# Side-chain replacements in a minibinder against a YqcC-like protein

Target, a YqcC-like domain-containing protein from Chromatiales (possibly one domain of it): MENVRPSTDQMLRQLEHIAHEMQQAGLWSDERPSEEALASPNPFCFDTLAFEEWLQWKFLPQMRELLEQFGTPPENCSMAPLAEHQFLELEEDTDRLLAEITEFDNLAWHFFNAR

Starting binder, 77 residues: MKVSKEELEEYAENFFRFLYAFLAKAFGGDEKRIEEIAQKVVERFKEVAKSGDKVLIDLIQAWTLSQAIRELKLEER

Predicted complex (target, then binder):
Amino acid sequence: MENVRPSTDQMLRQLEHIAHEMQQAGLWSDERPSEEALASPNPFCFDTLAFEEWLQWKFLPQMRELLEQFGTPPENCSMAPLAEHQFLELEEDTDRLLAEITEFDNLAWHFFNAR
Amino acid sequence: MKVSKEELEEYAENFFRFLYAFLAKAFGGDEKRIEEIAQKVVERFKEVAKSGDKVLIDLIQAWTLSQAIRELKLEER
Repeated sequence: MENVRPSTDQMLRQLEHIAHEMQQAGLWSDERPSEEALASPNPFCFDTLAFEEWLQWKFLPQMRELLEQFGTPPENCSMAPLAEHQFLELEEDTDRLLAEITEFDNLAWHFFNAR
Repeated sequence: MKVSKEELEEYAENFFRFLYAFLAKAFGGDEKRIEEIAQKVVERFKEVAKSGDKVLIDLIQAWTLSQAIRELKLEER
């Protein structure tokens, strides 16, 4: 069986699956953080944003822009271990969300490693 | 926009402080080992990020930290 390179559209759809599961888990907000909060120089804006806020307002838009503008994910994409660790602090059930993040990592890896 | 050398050093210093606190909280252990791991992650981050676009900084930081978390979980076995 051959590995098939994921399409850009398949990866964009996976970002929407992540957004969907954030909504289902109760981790989605309609209130955009301030521009000052989003401009934090700290990793993942840890001083101004919760990790799920960083996912919604920085990760998803940045990754969508990369895929739409360049047709490719970054070569170094591995979010699931960090997300799993960050989600341990949450009361919400994040199992489905984590699964979708893991699948995005898999698609990004296969994008660059397909035969 | 390519990241400048000055910007990269600032990102790296912020990342080191974050990593030290994160790894100490998440995995505990001896301070020297935590410092060594954090430094390795920062050096990997700098190596990858110096050739990249500034918008990728968070993604590269997440990637290097995720790899370290995976390795540390394997050592817990």

The site combines the target's P41–F46 loop, its P74–M79 loop, and helical surfaces spanning W54–L66 and A80–H85. The binder meets it with helices 1 and 3. All structures here are computer models, and the binding effects are predicted from them rather than measured.

Each trial is compared with the working design, the best so far. Target residues are labelled as such below, and all others are the binder's.

## Trial 1: V55F/D58N/W63F

All three positions lie in helix 3. V55 grazes target Q62, D58 forms a hydrogen bond to target W54 and a salt bridge with target K58, and W63 rests on target N76, C77 and S78.

Computed binding goes up, and the triple variant becomes the working design. F55 covers target Q62, E65 and L66, while F63 extends its position's reach to target P74 and M79. N58 makes only light contacts. Broader packing may outweigh the lost salt bridge, though no single replacement can be credited.

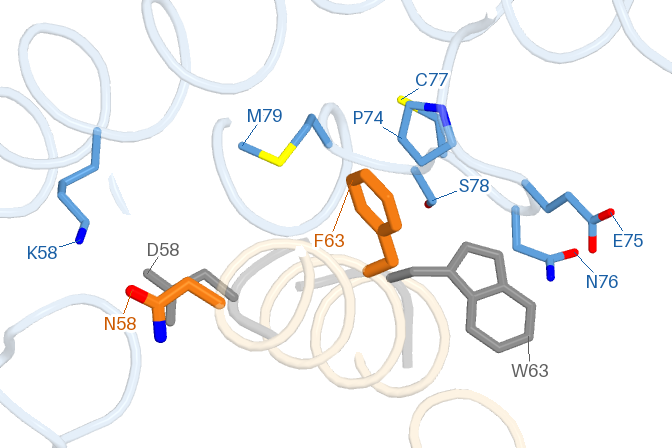
W63F and D58N near target K58 and P74–M79, with old side chains gray, new ones orange and target residues blue. The close-ups each come from a single predicted structure, whose polar contacts are dashed; the text counts only contacts that most of the models share.

## Trial 2: R70Q

R70, in helix 3, lies against target P81. With glutamine here, computed binding holds about level, and R70 stays. Q70 touches the same proline, which suggests that this contact does not need a charge.

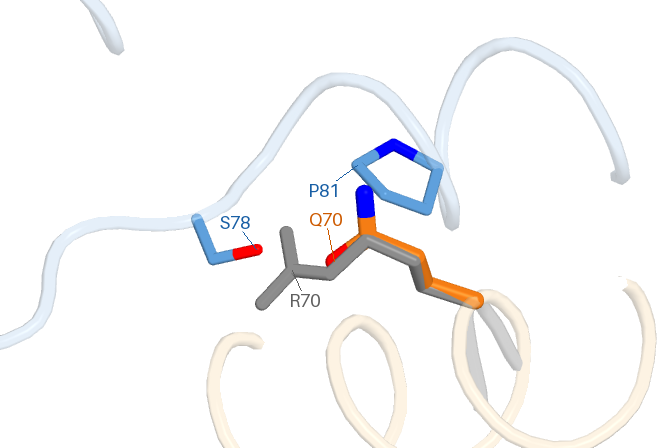
R70Q beside target S78 and P81.

## Trial 3: L59F/F63R/S66N

Along helix 3, L59 contacts target F59 and M63, and F63 spans target P74 and N76–M79. S66 hydrogen-bonds to target S78 and to the backbone of target S78 and L82.

Computed binding goes down, and the set is discarded. F59 adds target P74, but R63 retains only target N76, and N66 loses the backbone bonds while still bonding to target S78. Either loss could contribute.

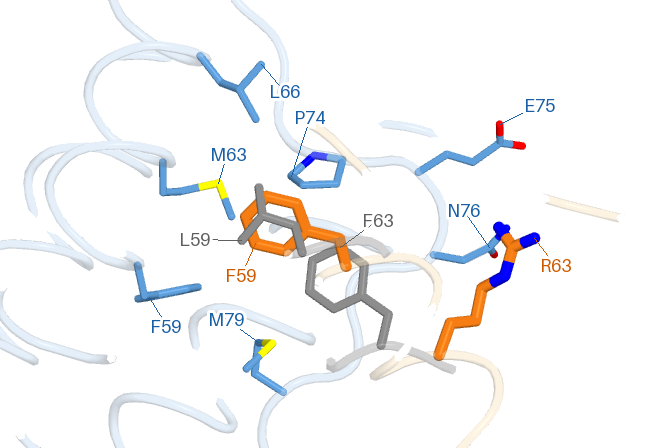
F63R and L59F among target F59, M63, P74, N76 and M79.

## Trial 4: S66I

S66, hydrogen-bonded and nestled against target S78 and L82, is now replaced alone. Computed binding goes down sharply, so serine stays. The variant yields no reliable model of the complex. Isoleucine has no hydroxyl, and its branched side chain is probably too bulky so close to the target backbone.

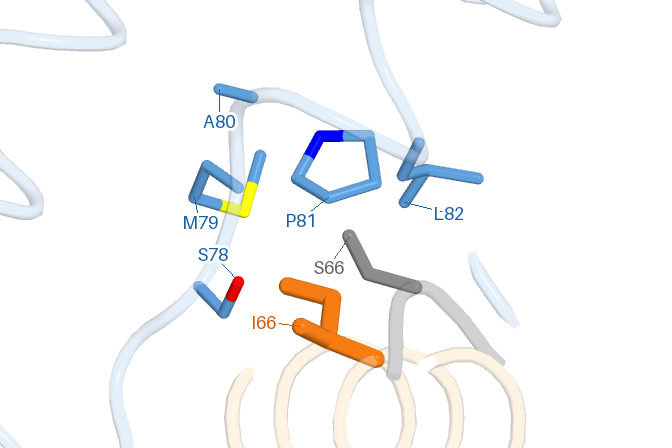
S66I beside target S78–L82.

## Trial 5: F18W

F18, in helix 1, sits against target P43, F44 and F46. Tryptophan sends computed binding down and is not kept. W18 meets the same residues, so the contacts do not explain the drop. The larger ring may simply fit less well.

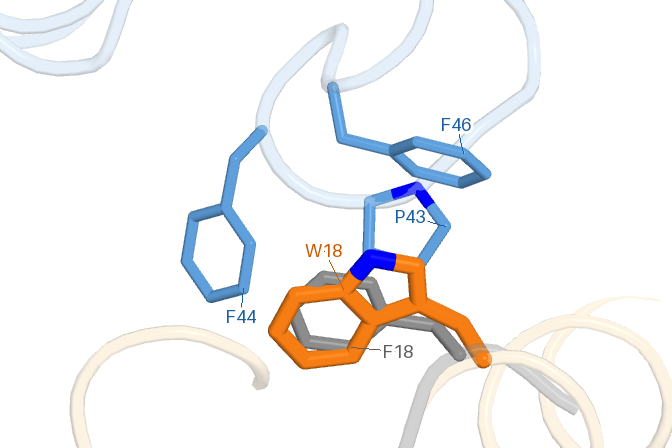
F18W against target P43, F44 and F46.

## Trial 6: F63L

The ring of F63 lies along target P74 and N76–M79. Computed binding goes down by a wide margin, and F63 is retained. L63 misses target N76 and S78, and nearby S66 loses its packing against target S78. A flat ring seems to cover this loop better than a smaller aliphatic group.

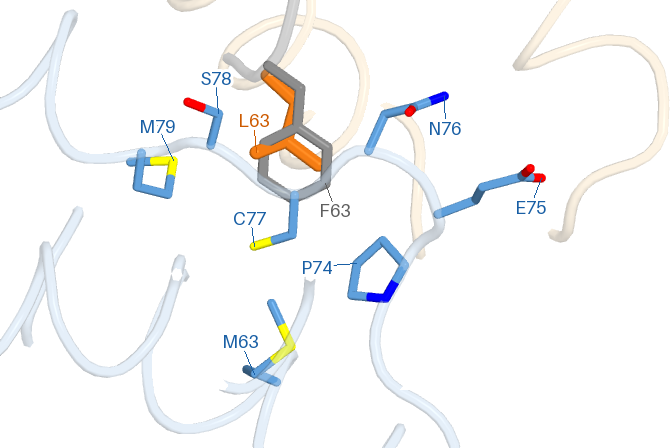
F63L beside target M63 and P74–M79.

## Trial 7: A62W

A62, in helix 3, touches target F44 and W54. The replacement drives computed binding far down and is dropped. Yet W62 reaches widely, adding target F51, L55, F59, M79 and L82 and a hydrogen bond to the backbone of target M79. Meanwhile F63, S66 and I69 each give up some packing. The bulky ring may unsettle the helix, a reminder that more contacts need not mean a better fit.

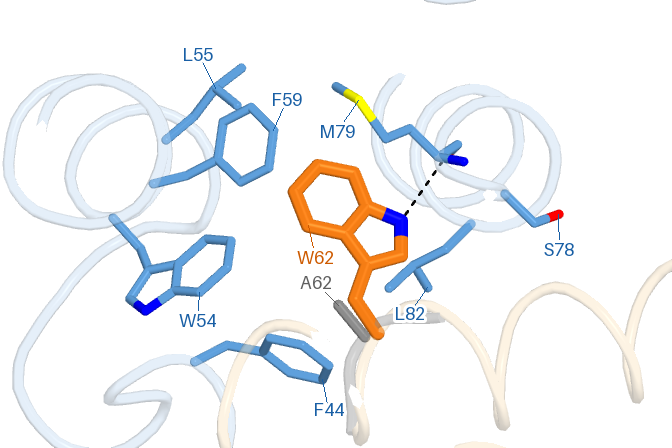
A62W among target F44, W54, L55, F59, M79 and L82.

## Trial 8: I69V

I69, further along helix 3, contacts target P81, L82 and H85. With valine, computed binding goes down, so I69 remains. V69 keeps only target P81, and is probably too short to fill the space beside the other two.

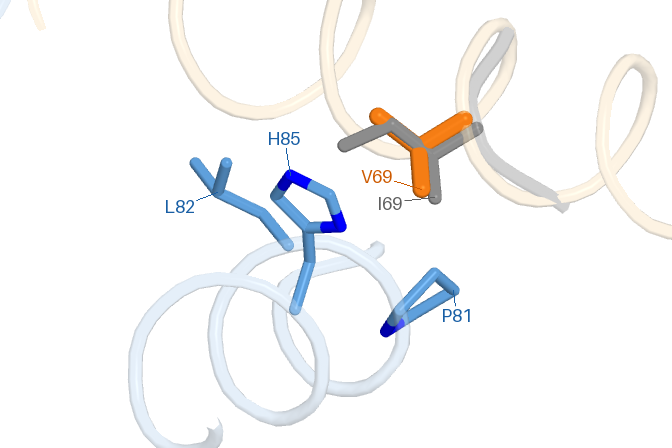
I69V near target P81, L82 and H85.

## Trial 9: K73R

In the working design, K73 of helix 3 only brushes target E84 and H85. Computed binding is essentially unchanged, and lysine stays. R73 forms a salt bridge with target E84, but such pairs often add little where water competes for the charges, which may be the case here.

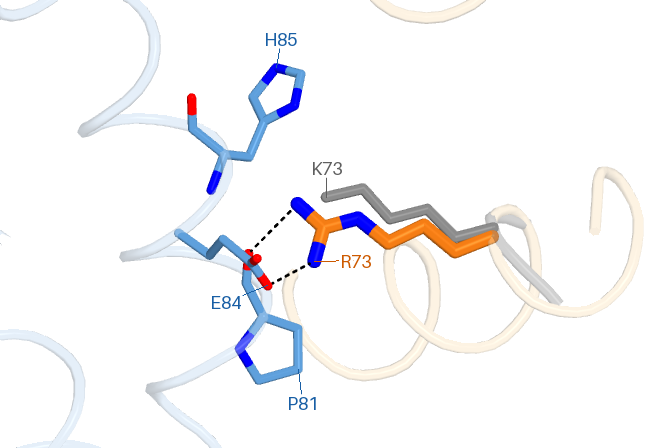
K73R near target P81, E84 and H85.

## Trial 10: L65I

L65, in helix 3, bridges target F44 and L82. Computed binding goes down with the isomer, which is set aside. I65 trades target L82 for target P43, and A62 loses touch with target F44. Branching nearer the backbone appears to suit this hydrophobic gap less well.

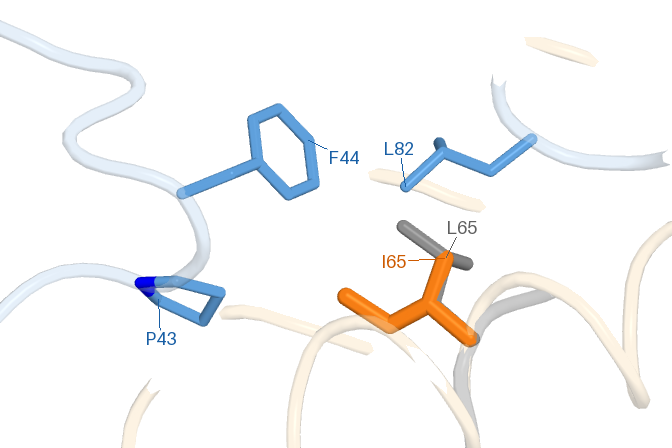
L65I among target P43, F44 and L82.

## Trial 11: F63I

This trial returns to F63, which covers target P74 and N76–M79. Computed binding goes down, and phenylalanine remains. I63 reaches only target P74 and C77, again suggesting that an aliphatic group covers too little of the loop. The contacts do not explain why leucine fares worse still.

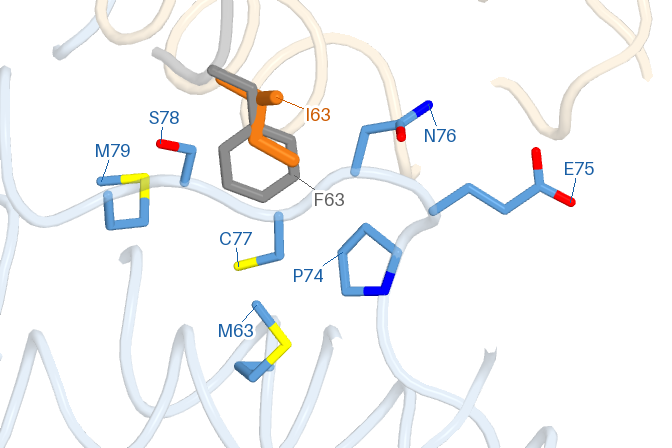
F63I beside target M63 and P74–M79.

## Trial 12: F18L/Q67N/R70V

F18 contacts target P43, F44 and F46, while in helix 3 Q67 touches target S78 and R70 touches target P81. Together the replacements take computed binding down steeply, and none is kept. L18 loses target F44, N67 hydrogen-bonds to target S78, and V70 still meets target P81. Lost aromatic packing is a plausible cause, but the effects cannot be separated.

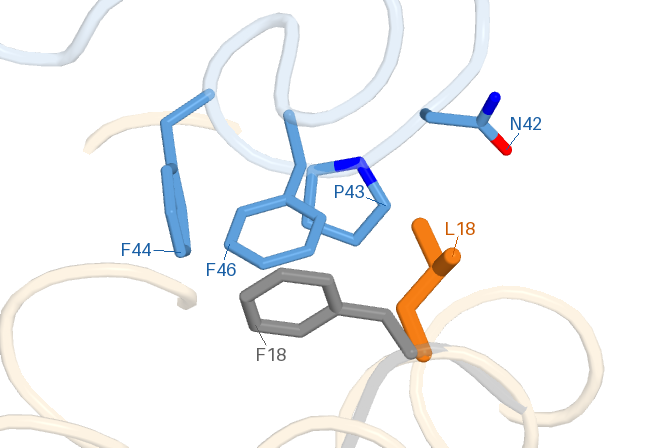
F18L beside target N42, P43, F44 and F46.

## Trial 13: S66M

S66, with its hydrogen bonds to target S78 and L82, is exchanged for a long, flexible side chain. A large drop in computed binding follows, and serine is retained. As with isoleucine, the complex cannot be modelled with confidence. Flexibility apparently does not make up for added bulk and a missing hydroxyl.

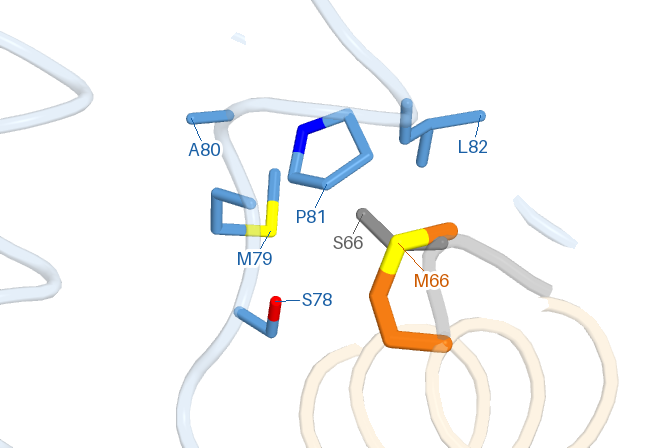
S66M beside target S78–L82.

## Trial 14: F15L

F15, in helix 1, rests on target P43. Computed binding goes up, and F15L joins the working design. L15 itself hardly reaches that proline, but E10 and Y11 now contact target P41, and N14 regains a hydrogen bond to that residue's backbone. The smaller side chain may let helix 1 settle closer to the loop, outweighing some packing lost at L59, A62 and I69.

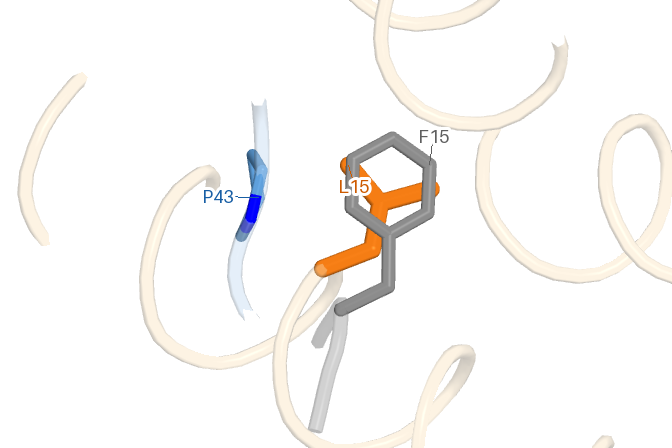
F15L next to target P43.

## Trial 15: F55E

F55 lies across target Q62 and E65. Glutamate brings computed binding down and is not adopted. E55 makes a backbone hydrogen bond with target Q62 but loses the ring's packing. Its negative charge may also be unwelcome near target E65.

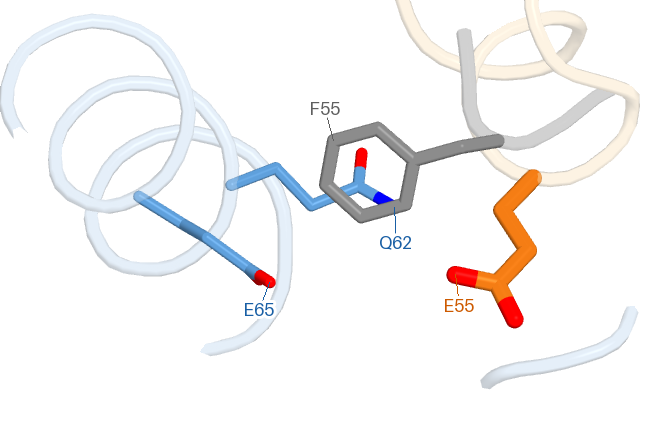
F55E beside target Q62 and E65.

## Trial 16: I60L

I60, in helix 3, has no persistent contact with the target. Computed binding goes down, so isoleucine stays. L60 skims target P74 and E75, and although F22, F27 and F55 gain contacts, E10, Y11 and N14 all lose their hold on target P41. The effect is probably indirect, perhaps a shift in how the binder's helices sit together.

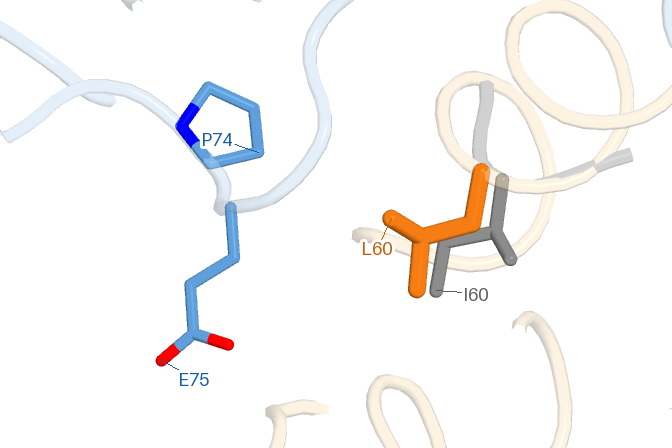
I60L near target P74 and E75.

## Final design

The best design carries F15L/V55F/D58N/W63F. Its computed binding is far above that of the starting design, and its interface is modelled with confidence.

Final binder: MKVSKEELEEYAENLFRFLYAFLAKAFGGDEKRIEEIAQKVVERFKEVAKSGDKFLINLIQAFTLSQAIRELKLEER

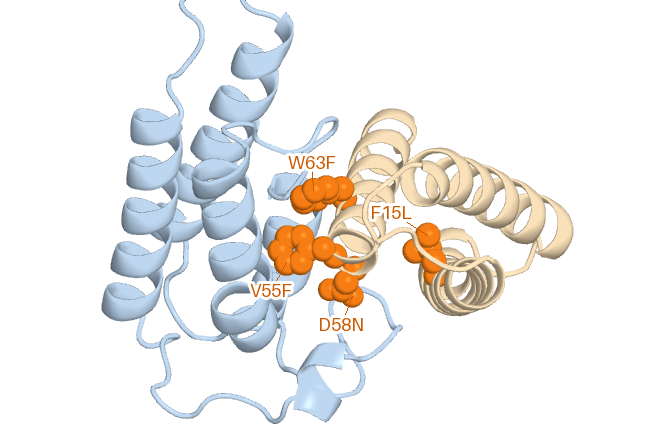
The final complex, with the target pale blue, the binder pale orange and side chains that differ from the start as orange spheres.

## What this target wants from a binder

The predictions favor a closely fitted helix 3. Position 66 is best as serine, small and able to hydrogen-bond around target S78 and L82, and position 62 as alanine beside target W54. Phenylalanine suits position 63 along the target's P74–M79 loop, and position 55 over target Q62 and E65. L65 and I69 supply aliphatic shapes that reach target L82. In the final model, N58 hydrogen-bonds to target W54 and the backbone of target N42, though it was never tested alone.

In helix 1, the predictions favor phenylalanine at 18 against target P43, F44 and F46, and leucine at 15, with E10, Y11 and N14 meeting target P41. Positions 70 and 73 tolerate the polar alternatives tried.

The replacements to avoid are bulky side chains at 62 or 66, aliphatic ones at 63, tryptophan at 18 and glutamate at 55. Even conservative swaps at 60, 65 and 69 lower predicted binding, so side-chain shape appears to matter as much as hydrophobicity.